Nanobody variants against a RelE/ParE family toxin

The target is a type II toxin-antitoxin system RelE/ParE family toxin from Bacillota.

Target sequence: MCYEVIPTDKFISDLKFYINKRKYKHIDDDVDIVVEQLEKGVLVGDTINDIKLPNGEDAFKARAKNTDTRVGQSNGYRIIYYVIQNEKTIFLLTVYYKKDDNRIPSKNEIIEIINEFYS

Starting nanobody, numbered sequentially along the chain: QVQLQESGGGLVQAGGSLRLSCTTSGFLFRNLYMSWFRQAPGEEREFVGEIFLLDDSTRYADSVKGRFTISRDNAKNTFYLQMNSLKTEDTAVYYCARSRKSASDQPPEDIGPWGQGTQVTVSS

Structure prediction before any mutation:
Amino acid sequence: MCYEVIPTDKFISDLKFYINKRKYKHIDDDVDIVVEQLEKGVLVGDTINDIKLPNGEDAFKARAKNTDTRVGQSNGYRIIYYVIQNEKTIFLLTVYYKKDDNRIPSKNEIIEIINEFYS
Amino acid sequence: QVQLQESGGGLVQAGGSLRLSCTTSGFLFRNLYMSWFRQAPGEEREFVGEIFLLDDSTRYADSVKGRFTISRDNAKNTFYLQMNSLKTEDTAVYYCARSRKSASDQPPEDIGPWGQGTQVTVSS
Repeated sequence: MCYEVIPTDKFISDLKFYINKRKYKHIDDDVDIVVEQLEKGVLVGDTINDIKLPNGEDAFKARAKNTDTRVGQSNGYRIIYYVIQNEKTIFLLTVYYKKDDNRIPSKNEIIEIINEFYS
Repeated sequence: QVQLQESGGGLVQAGGSLRLSCTTSGFLFRNLYMSWFRQAPGEEREFVGEIFLLDDSTRYADSVKGRFTISRDNAKNTFYLQMNSLKTEDTAVYYCARSRKSASDQPPEDIGPWGQGTQVTVSS
């Protein structure tokens, strides 16, 4: 089974930020470990409760190590993604580093990202 | 599975122009480089140019610099190769490909997935 894994403009902007401003040049490799699982249809991570989406679709939070800061999944990146099961499609919505407190989105901010994607 | 489809090839006179298209099934995270290669009969595939999706930077082979331009249309999941001032030496099958790393830093064996190719023939 194969899913298409598509980054949003916001996700690309997050990658550019970490590469250019934080110098985390391995973020693409670290994220790819998760994306490989997602392409196989293994929906890693936890559902984000309290977010009600159109059509009953699910949003997830996955964990990835940060090679550049030498931390494992528990203290590494978080990847917010959205699954459209009927289309076998996954959208990567945003990524943030857990230790970068100023960039951790609230639940409302995640909802806003999803709503902007749908508009 | 990523699928790539080239189009826009054909016969054109030297000095002319042609625009190739590469349509993909989507923008995929694991394939952040999009590149063009070409292969003349009896030759190995030759790097033509690439675009990196994170910053839209482009690189070109010396043989095509100033004549070829890569661009994209995010709304249509399509990449373009604009070929101007065409020479008979540009005659080849043109392929688009995806990769995680820069195509210019890798042997062609490590590039892919690949499209099926489109023929460009430049007559004198």

Every structure and outcome here reflects a model's prediction of the interface, and none is a laboratory measurement.

1. Changing the binder's leucine 53 to histidine, leucine 54 to tyrosine and aspartate 55 to arginine, all in CDR2, weakens predicted binding. Neither this variant nor the starting design is placed reliably on the target, so contacts cannot explain the difference. The starting design remains the incumbent, the best design so far.

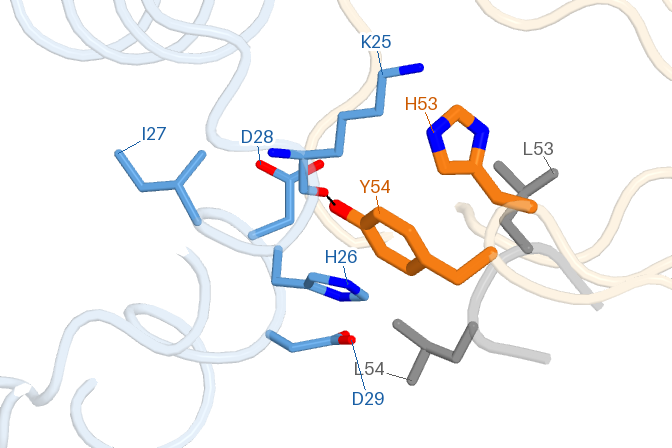
Leucine 53 to histidine and leucine 54 to tyrosine, with the old binder overlaid on the new pose, old side chains gray, new ones orange, and target Lys25 through Asp29 blue. Here and below, any dashes link polar atoms that lie close in one sampled model; the discussion ignores those that don't recur across predictions.

2. With leucine 53 to glycine alone, the nanobody is less likely to bind, by the model. Glycine removes the side chain and generally loosens a loop, but the docking stays uncertain and offers no contacts to interpret.

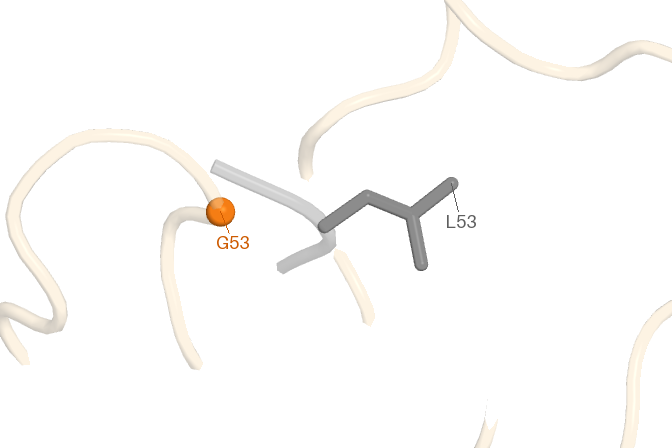
Leucine 53 to glycine, with no target residue near enough to draw.

3. Leucine 53 to isoleucine makes predicted binding far stronger, and this variant becomes the incumbent. The binder now has a well-defined placement, yet its Ile53 only grazes target Lys16. That hardly explains the gain; the beta-branched side chain may instead help shape CDR2.

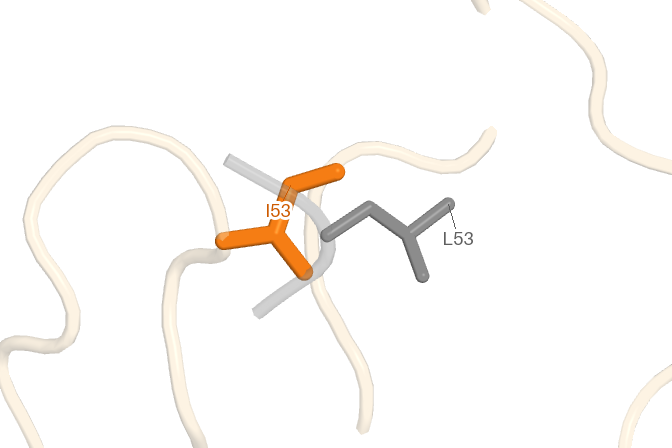
Leucine 53 to isoleucine, with no target residue within drawing range.

4. Aspartate 55 to threonine is computed to be highly favorable and joins Ile53 in the incumbent. The aspartate only brushes Ile19 and Asn20 on a target helix, whereas threonine rests against Ile19. A small, uncharged side chain with a methyl group plausibly suits that hydrophobic neighbor better. The gain comes although binder Phe29 loses contact with target Asp28, and binder Leu54 with Ile19.

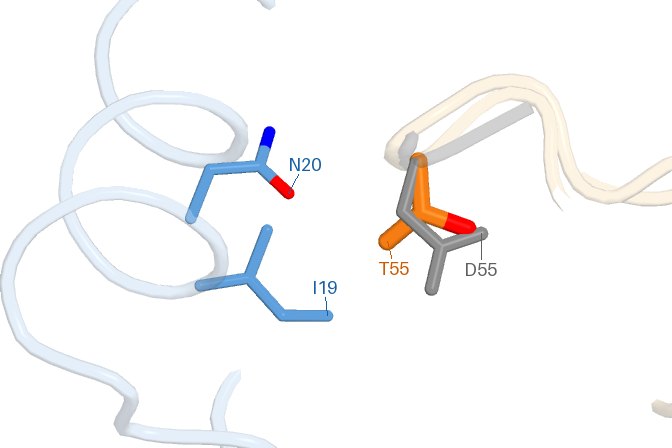
Aspartate 55 to threonine, beside target Ile19 and Asn20.

5. Threonine 55 to histidine is predicted to destabilize the complex greatly. Histidine still meets target Ile19, but binder Phe52 loses that residue, and binder Phe27 leaves target Pro7 and Ile12. The larger ring may shift the binder, and new contacts from its Phe29 to target Pro7 and its Arg30 to target Val35 and Glu36 do not compensate.

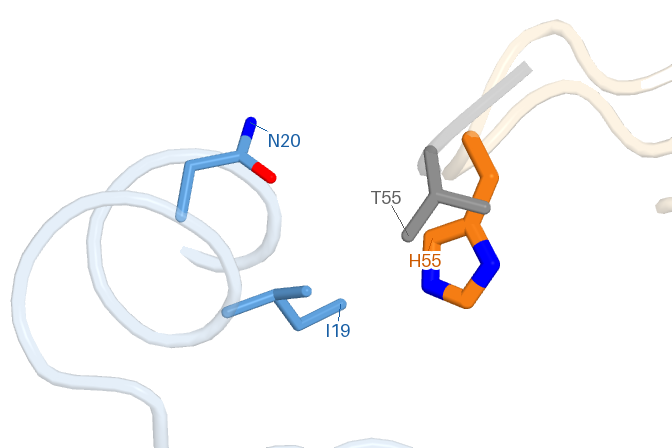
Threonine 55 to histidine, beside target Ile19 and Asn20.

6. Arginine 100 to tyrosine, in CDR3, leaves predicted binding about level, and the incumbent keeps arginine. Arginine forms salt bridges with target Asp28, Asp29 and Asp32. Tyrosine gives these up but retains the hydrogen bond to the Asp28 backbone and the packing against Asp32. It also hydrogen-bonds to Asp29, which may offset the lost charge.

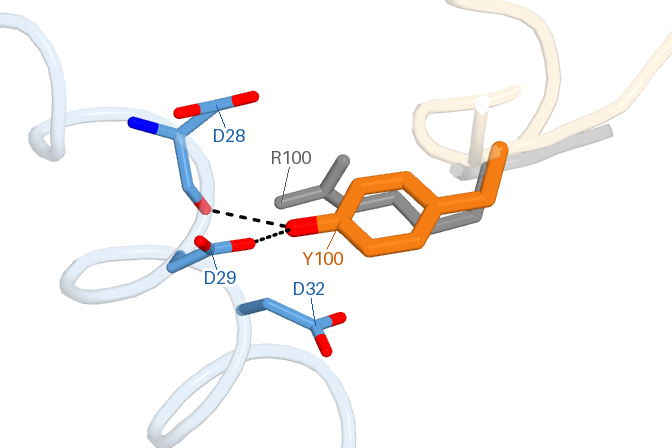
Arginine 100 to tyrosine, with target Asp28, Asp29 and Asp32.

7. Combining phenylalanine 29 to tyrosine, isoleucine 53 to leucine and serine 104 to valine makes predicted binding far weaker. In CDR1, Tyr29 keeps the phenylalanine's contacts and adds a hydrogen bond to the backbone of target Asp28. Binder residue 53 still only skims target Lys16, and residue 104 in CDR3 has no lasting contact in either form.

Elsewhere, binder Phe52 and Thr55 lose target Ile19, while binder Leu54 gains it but loses its backbone hydrogen bond to target Asn20. A salt bridge also forms between binder Lys101 and target Asp29. Undoing the change from variant 3 is a plausible cause of the decline, though it is not isolated here.

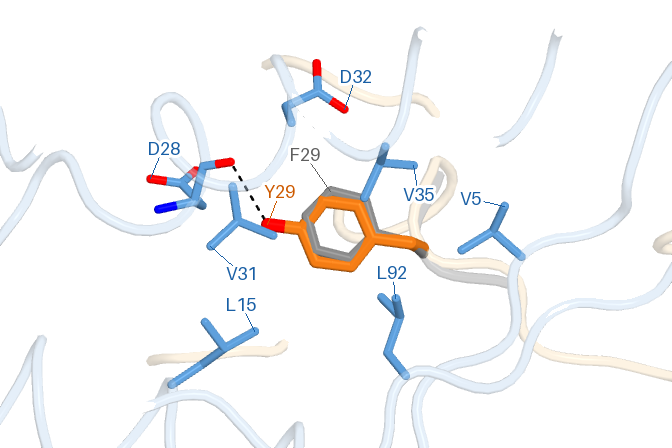
Phenylalanine 29 to tyrosine, among target Val5, Leu15, Asp28, Val31, Asp32, Val35 and Leu92.

8. Arginine 100 to histidine is computed to be unfavorable. Histidine touches and hydrogen-bonds to target Asp32, but the salt bridges and the bond to the Asp28 backbone disappear. Shorter than arginine or tyrosine, it seems unable to span this acidic patch.

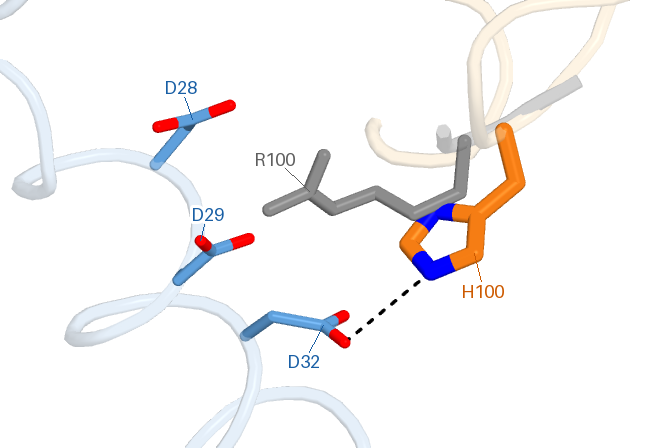
Arginine 100 to histidine, with target Asp28, Asp29 and Asp32.

9. A variant with leucine 28 to tyrosine, phenylalanine 29 to leucine and threonine 55 to glutamate is much less likely to bind, by the model. In the incumbent, these positions meet the target at Glu4, a hydrophobic pocket around Val31 and Val35, and Ile19, respectively. The variant has no dependable placement, and the loss cannot be assigned to any one change.

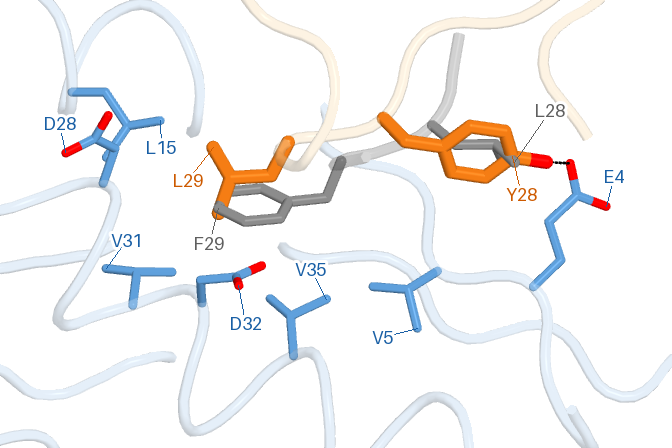
Leucine 28 to tyrosine and phenylalanine 29 to leucine, with target residues including Glu4, Val5, Val31 and Val35.

10. Leucine 54 to tryptophan sharply weakens predicted binding. The leucine lies against target Ile12 and Leu15, and its backbone hydrogen-bonds to target Asn20. With tryptophan the model finds no convincing arrangement, suggesting that the indole is too bulky for this helix face.

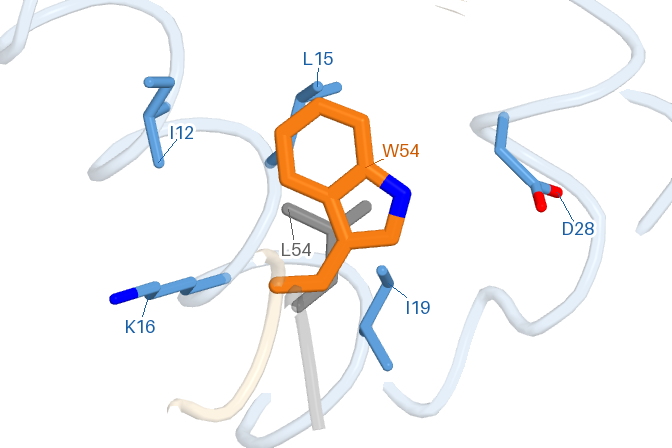
Leucine 54 to tryptophan, with target Ile12, Leu15, Lys16, Ile19 and Asp28.

11. On its own, phenylalanine 29 to leucine is computed to be highly unfavorable. Phenylalanine nestles among target Phe11, Val31, Asp32, Val35 and Leu92, with a main-chain hydrogen bond to the backbone of Val5 on a target strand. Leucine reaches only target Pro7, Phe11 and Leu92 and loses that bond, so it probably underfills the pocket. Binder Leu28 also loses target Glu4, and binder Arg100 loses its bond to the target Asp28 backbone.

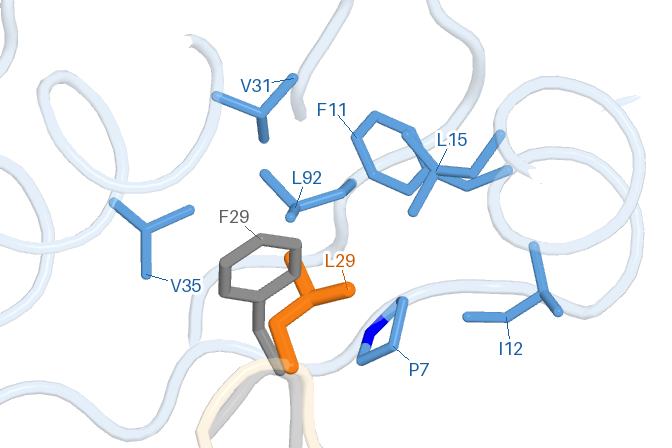
Phenylalanine 29 to leucine, with target residues including Pro7, Phe11, Val31, Val35 and Leu92.

12. Together, phenylalanine 29 to tryptophan, phenylalanine 52 to valine and leucine 54 to asparagine are predicted to destabilize the complex severely. No trustworthy docking remains. Tryptophan may crowd the pocket, valine may fall short of target Ile19 and Asp28, and asparagine is a polar partner for target Ile12 and Leu15, but these effects cannot be separated.

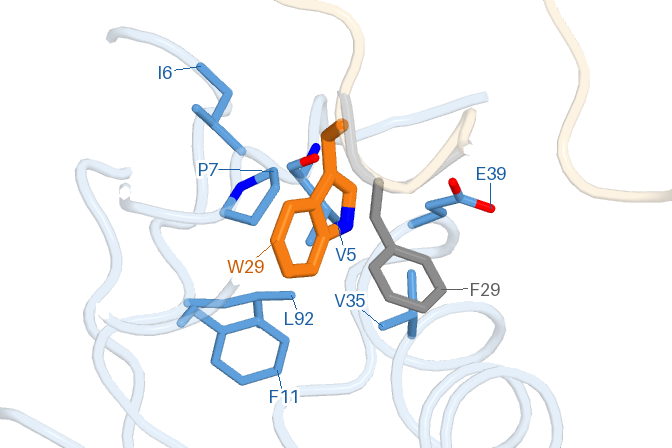
Phenylalanine 29 to tryptophan, overlaid on the earlier design's pose, near target residues including Val5, Phe11, Val35 and Leu92.

13. Predicted binding is far weaker after changing leucine 28 to arginine. Leucine leans on target Glu4; arginine keeps that contact, adds a salt bridge to it and reaches target Ile6. Binder Arg30 gains a salt bridge with target Glu36, while binder Leu54 trades target Ile12 for Ile19. These contacts do not readily explain so large a loss.

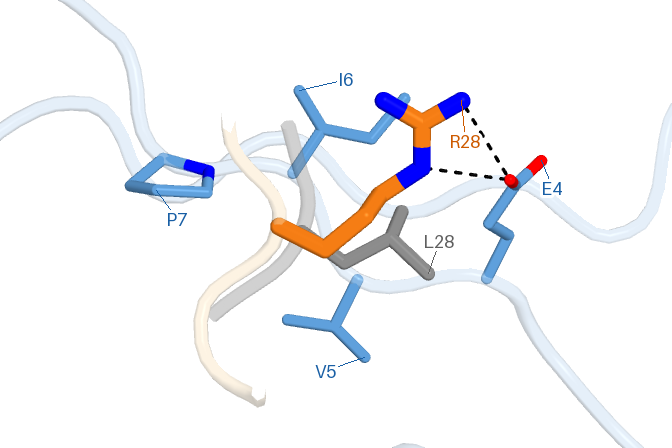
Leucine 28 to arginine, along target Glu4, Val5, Ile6 and Pro7.

14. Leucine 28 to threonine, phenylalanine 29 to tyrosine and aspartate 105 to glutamate are together predicted to stabilize the complex, and all enter the incumbent. Binder Thr28 stays against target Glu4, although binder Gln1 loses its backbone hydrogen bond there. Binder Tyr29 loses target Phe11 but keeps the other pocket contacts and adds a hydrogen bond to the target Asp28 backbone, presumably through its hydroxyl. Residue 105 in CDR3 has no persistent contact before or after. The new bond may help, but no single change can be credited.

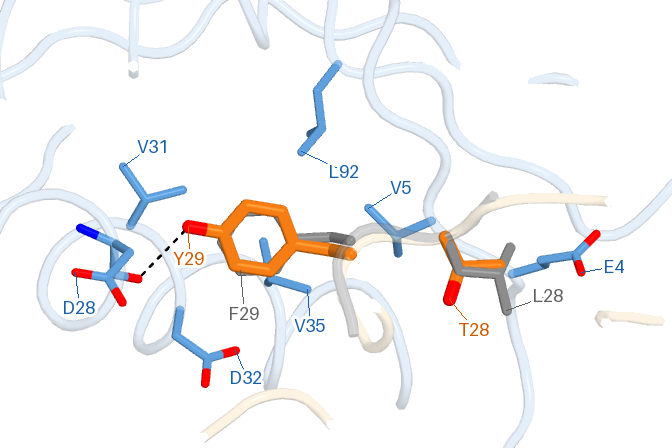
Leucine 28 to threonine and phenylalanine 29 to tyrosine, with target Glu4, Val5, Asp28, Val31, Asp32, Val35 and Leu92.

15. Threonine 28 to phenylalanine leaves the nanobody much less likely to bind, by the model. The ring touches target Ile6 as well as Glu4, and binder Tyr29 picks up target Phe11, but binder Arg30 loses its salt bridge to target Asp32. As with arginine here, a large side chain may disturb the seating of CDR1.

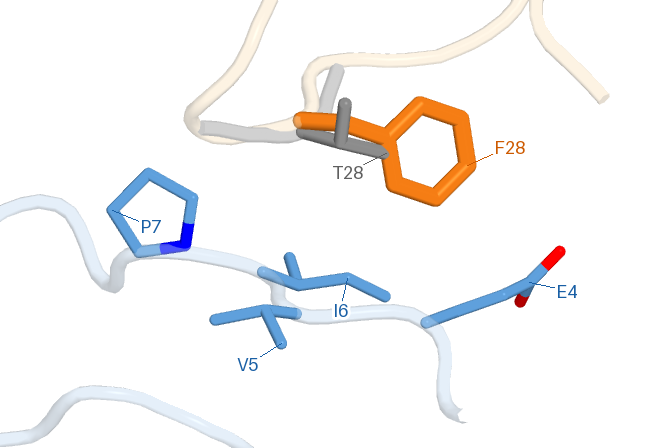
Threonine 28 to phenylalanine, along target Glu4, Val5, Ile6 and Pro7.

16. Tyrosine 29 to lysine is computed to be strongly unfavorable. Tyrosine fills the pocket and bonds to the backbones of target Val5 and Asp28, whereas the lysine variant cannot be placed with any certainty. A flexible, charged chain is probably a poor substitute for a ring among target Val31, Val35 and Leu92.

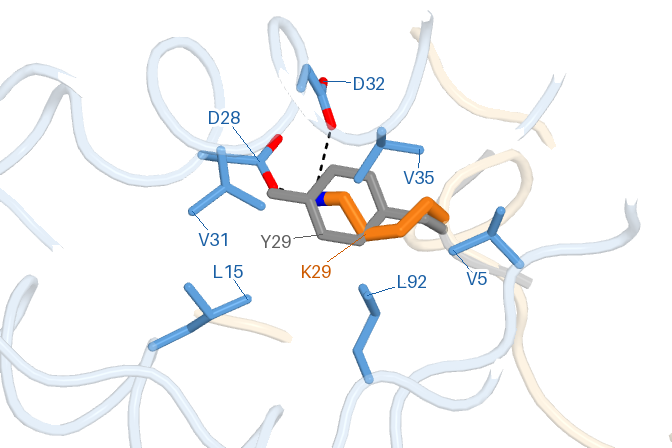
Tyrosine 29 to lysine, with target Val5, Leu15, Asp28, Val31, Asp32, Val35 and Leu92.

The best design overall is variant 14, with a confidently modelled interface and far stronger predicted binding than the start. It carries leucine 28 to threonine, phenylalanine 29 to tyrosine, leucine 53 to isoleucine, aspartate 55 to threonine and aspartate 105 to glutamate.

Final sequence: QVQLQESGGGLVQAGGSLRLSCTTSGFTYRNLYMSWFRQAPGEEREFVGEIFILTDSTRYADSVKGRFTISRDNAKNTFYLQMNSLKTEDTAVYYCARSRKSASEQPPEDIGPWGQGTQVTVSS

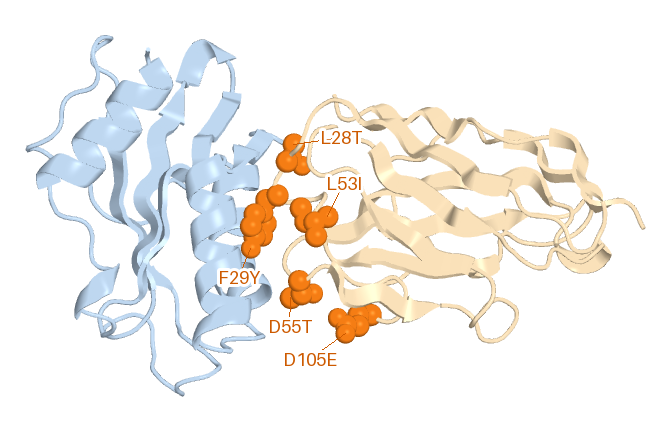
The whole final complex, with the target pale blue, the binder pale orange and side chains that differ from the start as orange spheres.

In CDR1, the predictions favor tyrosine or phenylalanine at position 29, filling the pocket between the target's helices and strands, beside a modestly sized threonine or leucine at 28. On either side, binder Phe27 covers target Pro7 and Ile12, and binder Arg30 pairs with target Asp32 and Glu39, though neither position is varied.

In CDR2, they favor isoleucine at 53, despite its minimal contact, with Phe52, Leu54 and a small, neutral Thr55 against the target's hydrophobic Ile12, Leu15 and Ile19. In CDR3, position 100 does best with a long hydrogen-bond donor, arginine or tyrosine, that reaches across target Asp28, Asp29 and Asp32.

The predictions disfavor arginine or phenylalanine at binder position 28, leucine or lysine at 29, glycine or leucine at 53, tryptophan at 54, aspartate or histidine at 55, and histidine at 100. Added bulk deserves caution even when it brings new contacts, since those contacts can accompany much weaker predicted binding.